# Reading the interface: a minibinder for a phage tail assembly protein

The surface this binder covers on its target, a phage tail assembly protein, combines an exposed strand with a neighboring helical face that carries aromatic, aliphatic and polar side chains. The 69-residue minibinder meets it with a short strand, a loop and parts of two helices.

Target sequence: MKELELKKPITAHGETLSVLEFDEPSGKDVRELGYPYQMNQDESVRLLAHVVSKYIVRLAKVPQSSVDQMSPADLNAAAWLVAGFFLQA

Starting binder sequence: SRVVRLFRLAIRLEEENPEAGLRRFQEELDRQQDTEIPLRYAPPYIRLLLAKSPEEFQAAVREARRALQ

A model of the two together, with the target as the first chain:
């Protein structure tokens, strides 16, 4: 499990959250959601925001409306945290 | 590129003072959001992005140095 401190709090389940806690993705999550990134021809990794959002909902157990509240900086940090489950050895 | 400059900044800040360097590096990250990164830089970038302590910052900087080799 990994934690992300949010620079801008969000609301989820009627509460204010300043920290998101991410479970590790399972094989079922990958089958249902796909991968949160793609590889370009120049071997760069590009984050897929629409897939990342689904992983945040699934792994941090917050509704989509909570993800929609996230600042761009916090969303980017969450996106790379999620991608890290796949890209780090 | 921006990621390489970011890595070199992190290296410099860590050498000067890991504790203060981490805080200054986090301020730079707030101003710069990258959504597309060369694969070889992604692991150290993620570690830098998520570092919460001077020790984690130093470890991430070591990886960033290796990636620049």
């Amino acid at each position: 499990m990994k934690e992300l401190e949010l620079k801008k709090p969000i609301t989820a389940h009627g509460e204010t959250l300043s920290v998101l806690e991410f479970d590790e993705p399972s094989g079922k999550d990958v089958r249902e959601l796909g991968y949160p990134y793609q590889m370009n021809q120049d071997e760069s990794v590009r984050l897929l925001a629409h897939v990342v959002s689904k992983y945040i909902v699934r792994l941090a157990k917050v509704p989509q409306s909570s993800v929609d509240q996230m600042s761009p900086a916090d969303l980017n940090a969450a996106a790379w945290l999620v991608a890290g489950f796949f890209l780090q050895a | 590129s921006r990621v390489v400059r970011l890595f070199r900044l992190a290296i410099r800040l860590e050498e000067e003072n890991p504790e203060a360097g981490l805080r200054r590096f986090q301020e730079e990250l707030d101003r710069q959001q990258d959504t597309e990164i060369p694969l070889r830089y992604a692991p150290p970038y993620i570690r830098l992005l998520l570092a919460k302590s001077p020790e984690e910052f130093q470890a991430a900087v070591r990886e960033a140095r290796r990636a620049l080799q």

All structures here are computed, and the binding effects estimated from them have not been tested in the laboratory. Each variant is made from, and compared with, the working design, meaning the best design up to that point. Substitutions are always in the binder.

## 1. P38Y

What happens when P38Y puts a tyrosine in the binder's short strand?

Prediction: Binding is expected to weaken greatly. Pro38 only grazes target Glu43 and Ser44, yet the tyrosine variant cannot be placed reliably on the target. Such light contacts do not explain the loss; proline may matter for the backbone shape it imposes. The starting sequence remains the working design.

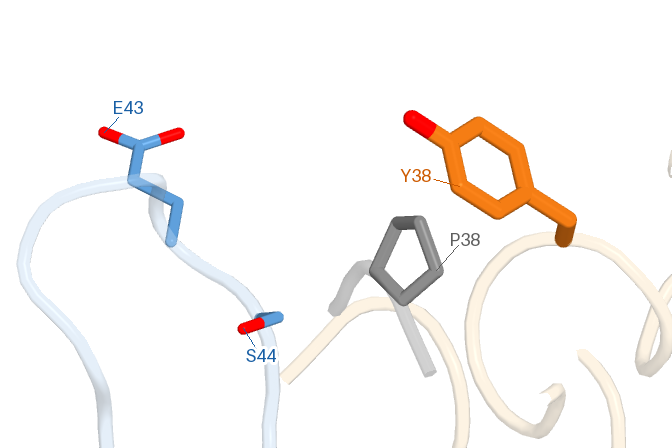
P38Y laid onto the earlier design's pose near target Glu43 and Ser44, with the old side chain gray, the new one orange and target residues blue. The close-ups each come from a single predicted structure, whose polar contacts are dashed; the text counts only contacts that most of the models share.

## 2. I37H

How does I37H, a polar ring in place of the strand's isoleucine, affect binding?

Prediction: It is predicted to strengthen binding. Like isoleucine, His37 pairs its backbone with target Val45 and rests against Trp80. Elsewhere, binder Gln33 gains a backbone hydrogen bond to target Asn76, and binder Glu36 packs against target Ser44, so the benefit may come from how the neighbors settle. I37H is carried forward.

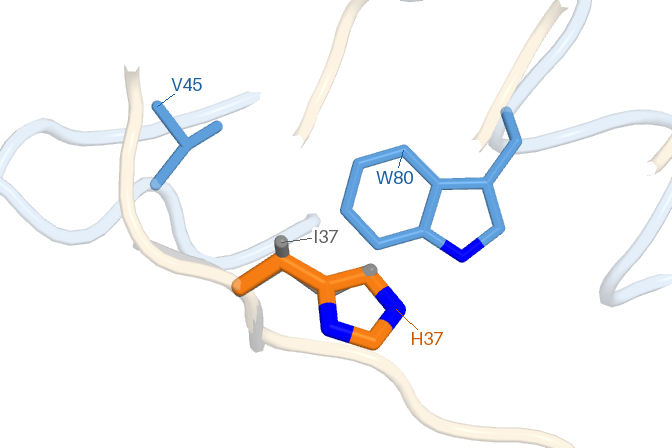
I37H beside target Val45 and Trp80.

## 3. A42D/P43A

What follows from A42D/P43A in the binder's third helix?

Prediction: Modeled binding weakens sharply, and the pair is set aside. Ala42 lies at the fringe of target Trp80 and Leu87, while the Pro43 backbone hydrogen-bonds to target Gln88. The variant has no dependable bound arrangement. A charge near hydrophobic residues could be responsible, as could losing proline's rigidity.

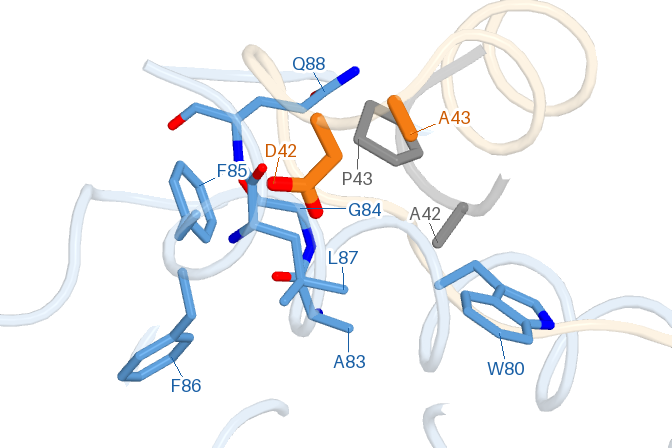
A42D/P43A laid onto the earlier pose, near target Trp80, Leu87 and Gln88.

## 4. D34V

How does the loop before the strand respond to D34V?

Prediction: Much weaker binding is expected. Asp34 hydrogen-bonds through its backbone to target Asn76 and Trp80, and with valine no convincing complex emerges. Valine branches right beside the backbone and may disfavor the loop shape those bonds need. The working design is unchanged.

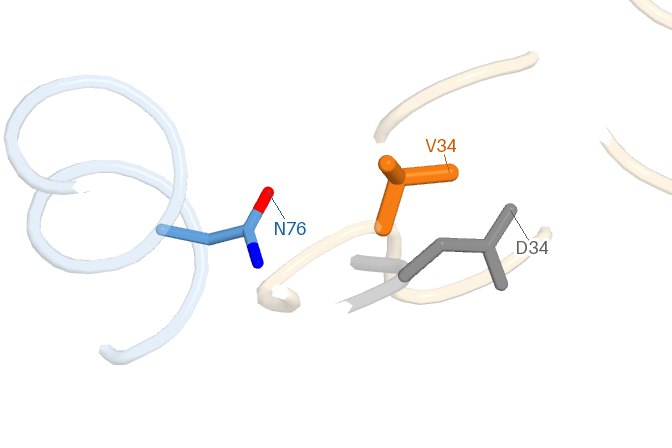
D34V superimposed on the earlier pose beside target Asn76.

## 5. E36P/K52G

What is the effect of E36P/K52G, which alters the strand and the loop after the third helix?

Prediction: The pair is predicted to weaken binding severely and is not kept. Glu36 hydrogen-bonds to target Asn40 and Ser44 and lies against Arg46, while binder Lys52 touches target Glu5. The variant's placement is uncertain. Proline may distort the strand and glycine may loosen the loop, but their effects cannot be separated.

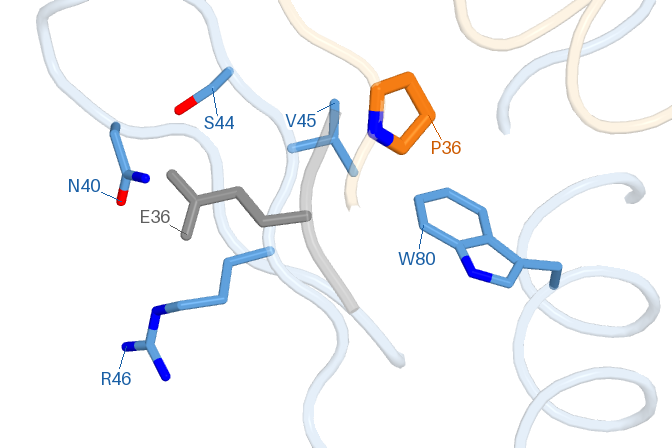
E36P laid onto the earlier pose, near target Asn40, Ser44 and Arg46.

## 6. Q33I/T35P

How does the design fare with Q33I/T35P in the loop leading into the strand?

Prediction: Computed binding becomes far weaker. Gln33 contacts target Pro72, Ala73 and Asn76; isoleucine loses the Ala73 contact and the backbone hydrogen bond to Asn76. Pro35 retains threonine's backbone pairing with target Leu47. These modest changes hardly account for so large a drop, and either substitution might strain the loop. Neither is kept.

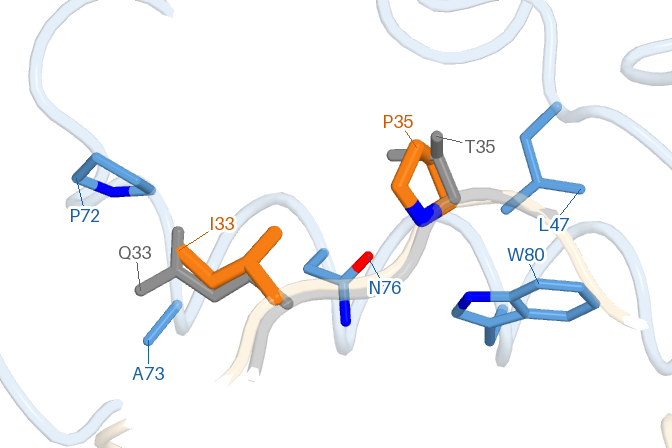
Q33I/T35P with target Leu47, Pro72, Ala73 and Asn76.

## 7. R47N

What does R47N do by placing a short, neutral amide in the third helix?

Prediction: Binding strengthens in the model. Binder Arg47 only brushes target Gln88, whereas Asn47 forms a hydrogen bond with it. A compact side chain seems to suit this spot better than a long, flexible one, though the bond itself need not be the cause. R47N joins I37H in the working design.

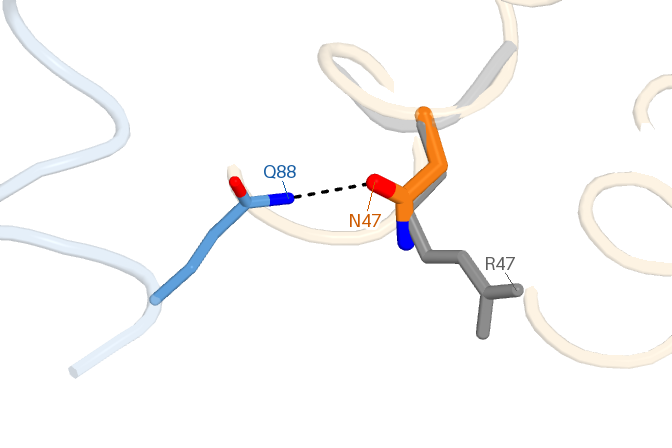
R47N next to target Gln88.

## 8. D34L/H37I

What results when D34L/H37I puts leucine in the loop and returns isoleucine to the strand?

Prediction: Together they are predicted to strengthen binding. Position 34 keeps its backbone hydrogen bonds to target Asn76 and Trp80, and position 37 still pairs with target Val45 and leans on Trp80. The contacts leave the gain unexplained, and neither substitution can be credited alone. Leucine branches farther from the backbone than valine, which may be why this loop accepts it. Both substitutions are adopted, so the working design now differs from the start by D34L/R47N.

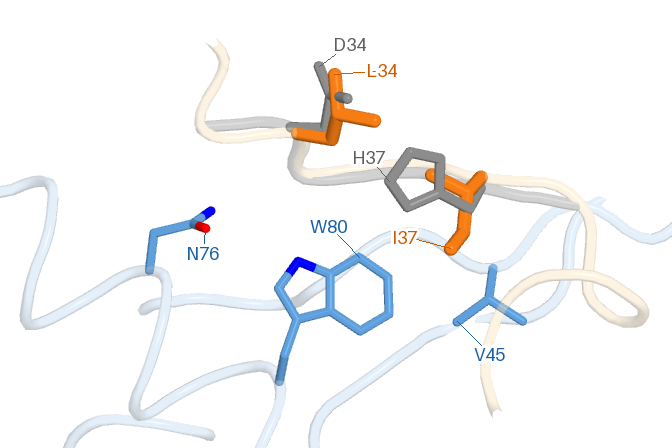
D34L/H37I with target Val45, Asn76 and Trp80.

## 9. L49Y

Does L49Y, on the third helix, change how well the binder holds the target's helical face?

Prediction: Binding is expected to stay about the same. Tyr49 preserves leucine's packing against target Ala77 and Trp80 and adds a hydrogen bond to Asn76. Binder Ile46 also gains contact with target Gly84 and Leu87, and binder Lys52 bonds to the backbone of target Glu3. The extra contacts bring no clear advantage, so Leu49 stays.

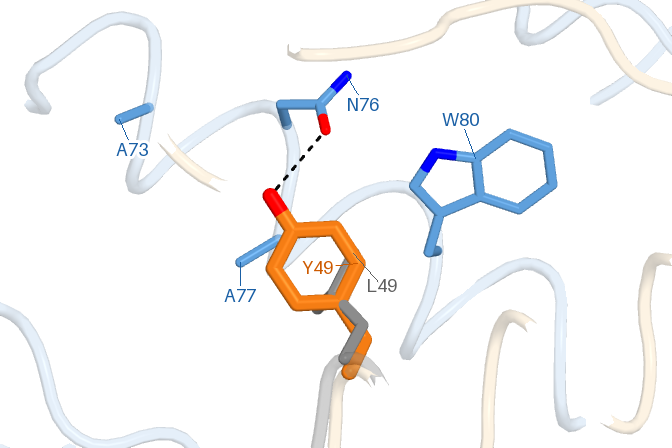
L49Y among target Ala73, Asn76, Ala77 and Trp80.

## 10. T35Q/I37Y

What comes of T35Q/I37Y, which enlarges a loop residue and a strand residue?

Prediction: A large loss of binding strength is predicted. Thr35 and Ile37 pair their backbones with target Leu47 and Val45, respectively, and the variant finds no reliable position. Tyrosine may be too bulky beside target Trp80, where isoleucine and histidine both fit, but glutamine could also contribute. The pair is dropped.

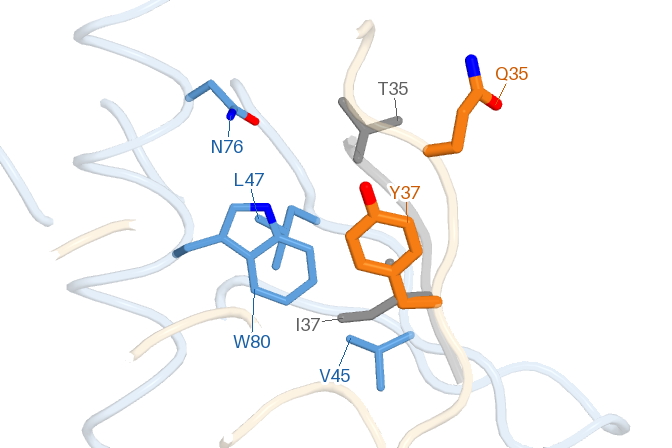
T35Q/I37Y overlaid on the earlier pose, with target Val45, Leu47, Asn76 and Trp80.

## 11. P38K/A42M

How does P38K/A42M, with longer side chains in the strand and third helix, compare?

Prediction: It weakens modeled binding and is not adopted. Met42 packs against target Val45, Trp80, Ala83 and Leu87, a patch alanine scarcely reaches, while Lys38 stays peripheral, like proline. Binder Gln26 gains hydrogen bonds to target Lys7, and binder Leu39 meets target Leu87. However, binder Gln33 and Glu36 lose their hydrogen bonds to target Asn76 and Ser44, respectively. Either the added bulk or the missing proline may shift the strand and loop.

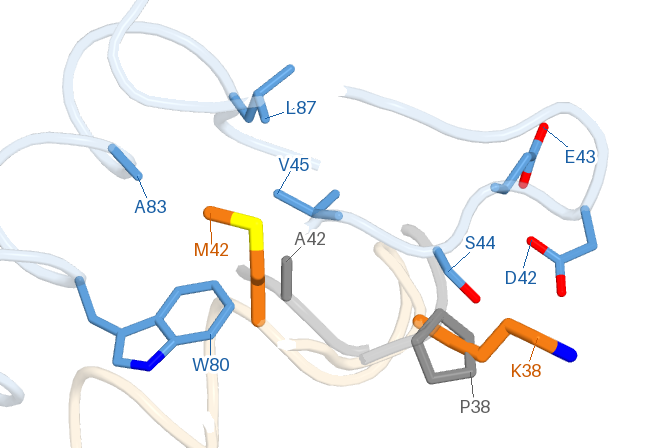
P38K/A42M with target residues including Glu43, Val45, Trp80 and Leu87.

## 12. D30Y

What happens when D30Y trades a charge in the second helix for an aromatic ring?

Prediction: Little change in binding is expected. Asp30 forms a salt bridge with target Lys7 and touches Ala73. Tyr30 gives up the bridge but contacts both residues and target Ala77, while binder Lys52 gains a hydrogen bond to the backbone of target Glu3. The new contacts may offset the bridge, or the bridge may be worth little. Asp30 is retained.

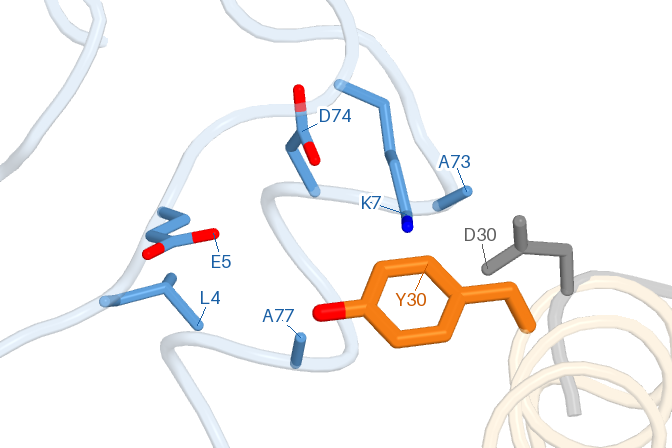
D30Y near target Lys7, Ala73 and Ala77.

## 13. L39V

How does the smaller side chain of L39V perform at the start of the third helix?

Prediction: Computed binding is essentially unchanged. Val39 keeps leucine's packing against target Met39 and Val45 and its backbone pairing with Glu43, which it now also packs against. Binder Glu36 no longer sits close to the like-charged target Asp42. Leucine's full length appears unnecessary, but the working design keeps it.

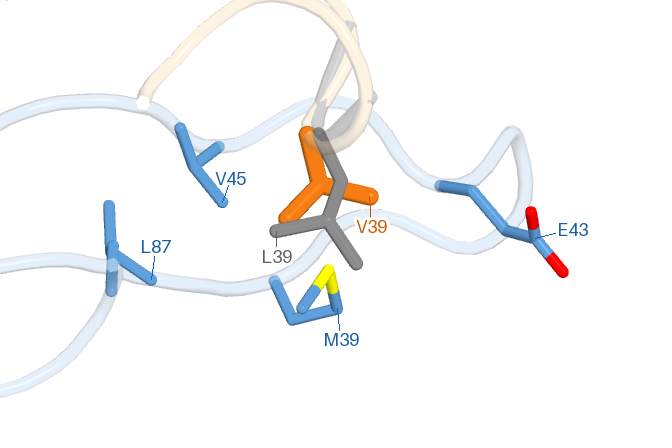
L39V with target Met39, Glu43, Val45 and Leu87.

## 14. Q33W

What does Q33W do by bringing a tryptophan into the loop?

Prediction: The substitution is predicted to weaken binding. Trp33 adds target Pro72 to glutamine's contacts with Ala73 and Asn76, but loses the backbone hydrogen bond to Asn76. Binder Leu49 also parts from target Ala77, suggesting that the large ring disturbs how the binder sits on the helix. Gln33 stays.

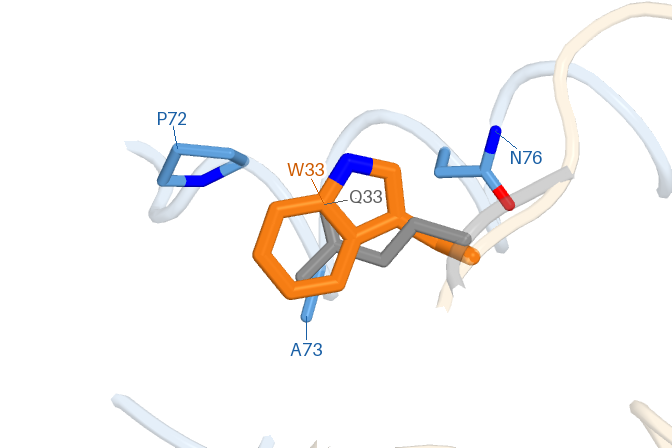
Q33W beside target Pro72, Ala73 and Asn76.

## 15. D30Q/L39A

What follows when D30Q/L39A removes a charge from the second helix and trims a side chain in the third?

Prediction: Binding holds roughly steady in the model. Gln30 loses the salt bridge and only skims target Lys7 and Ala73. Ala39 no longer reaches target Val45, but still touches target Met39 and pairs with the Glu43 backbone. Binder Gln33 loses its backbone bond to target Asn76. None of the lost contacts seems essential, and the working design stands.

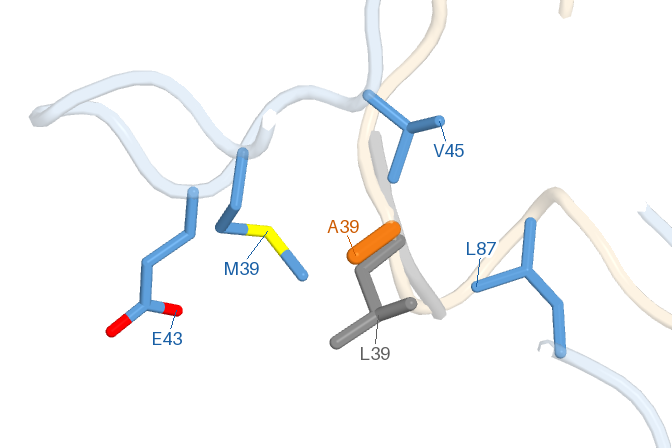
L39A with target Met39, Glu43, Val45 and Leu87.

## 16. E36W/Y45S

How does E36W/Y45S fare, adding an aromatic group to the strand and removing one from the third helix?

Prediction: Binding is expected to weaken drastically, and the pair is discarded. Glu36 has hydrogen bonds to target Asn40 and Ser44 and a salt bridge with Arg46, while binder Tyr45 lies against target Trp80. No trustworthy complex is obtained for the variant. Tryptophan may crowd the strand, serine may leave Trp80 poorly covered, or both.

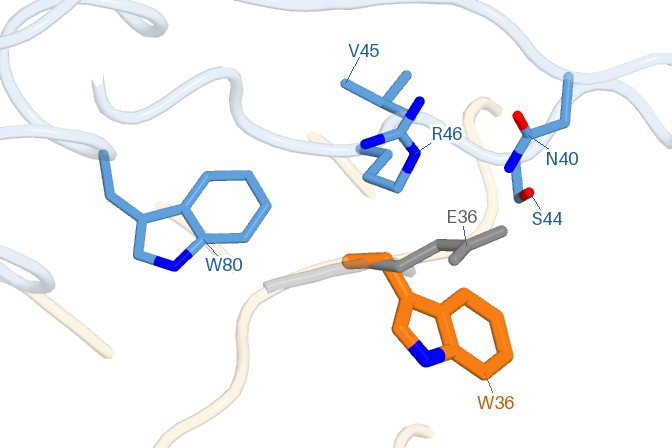
E36W laid onto the earlier pose, near target Asn40, Ser44 and Arg46.

## 17. E36V/Y45F

What is the effect of E36V/Y45F at those same positions?

Prediction: Modeled binding remains comparable. Val36 still rests against target Arg46, shedding glutamate's hydrogen bonds and salt bridge along with its possible repulsion from target Asp42. Phe45 packs against target Trp80 as tyrosine does. This suggests that a strand-friendly residue and an aromatic ring can suffice without the polar groups. The working design does not change.

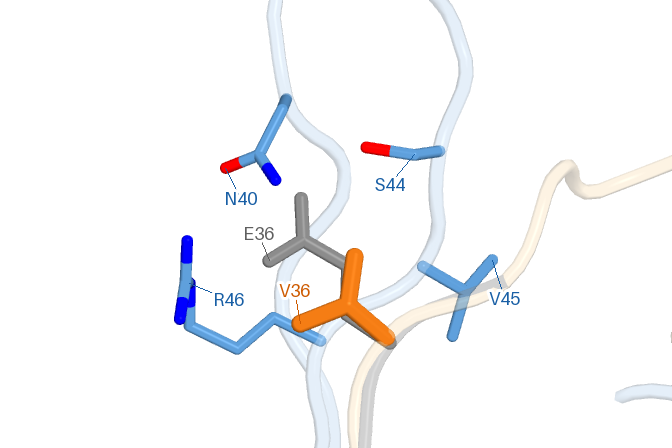
E36V with target Asn40, Ser44, Val45 and Arg46.

## 18. N47V

What happens when N47V makes this third-helix position nonpolar?

Prediction: No appreciable shift in binding is predicted. Val47 loses asparagine's hydrogen bond to target Gln88 and makes only glancing contact with it. The bond therefore looks dispensable, at least when the side chain stays compact. Asn47 is kept.

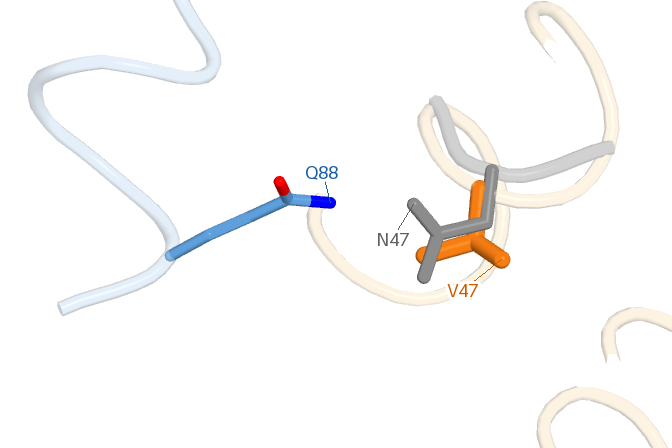
N47V beside target Gln88.

## 19. N47M

How does N47M, with a longer nonpolar side chain, compare with the working design?

Prediction: Weaker binding is expected, so Asn47 stays. Met47 loses the hydrogen bond to target Gln88 and finds no lasting contact in its place. Binder Ile46 also leaves Gln88, and binder Gln33 loses its backbone bond to target Asn76. Since arginine also trails asparagine while valine matches it, length appears to matter more than polarity here.

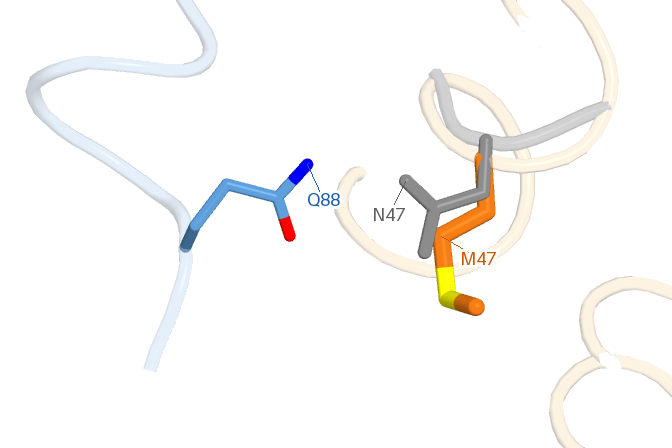
N47M beside target Gln88.

## What this target wants from a binder

The best design overall is variant 8, which carries D34L/R47N relative to the start. It is predicted to bind far more strongly than the starting design, and its interface is modeled with confidence.

Final binder sequence: SRVVRLFRLAIRLEEENPEAGLRRFQEELDRQQLTEIPLRYAPPYINLLLAKSPEEFQAAVREARRALQ

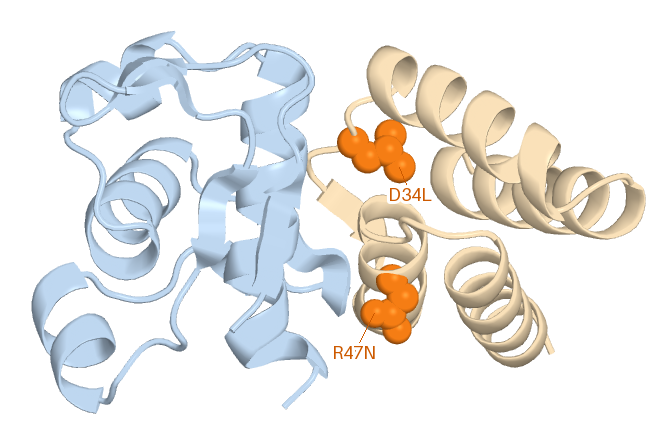
The whole final complex, with the target pale blue, the binder pale orange and the side chains that differ from the start as orange spheres.

The predictions favor a binder that pairs its backbone with the target's exposed strand: binder positions 35, 37 and 39 meet target Leu47, Val45 and Glu43. They also favor covering target Trp80, here with binder Ile37, Tyr45, Ile46 and Leu49, while binder Leu50 rests on target Leu81. Histidine also fits at 37, phenylalanine at 45 and tyrosine at 49.

Around that core, the preferred binder residues are glutamine at 33, leucine at 34 (tested together with Ile37), proline at 38 and a compact residue such as asparagine or valine at 47. Positions 30 and 39 are forgiving, and valine can stand in for glutamate at 36.

The predictions disfavor tryptophan at 33, valine at 34, tyrosine at 38 and long side chains at 47. Paired substitutions also caution, less specifically, against new prolines at 35 or 36, large aromatics at 36 or 37, charge or bulk at 42, and removing the ring at 45. Overall, they favor preserving the fit of the loop and strand over simply adding contacts.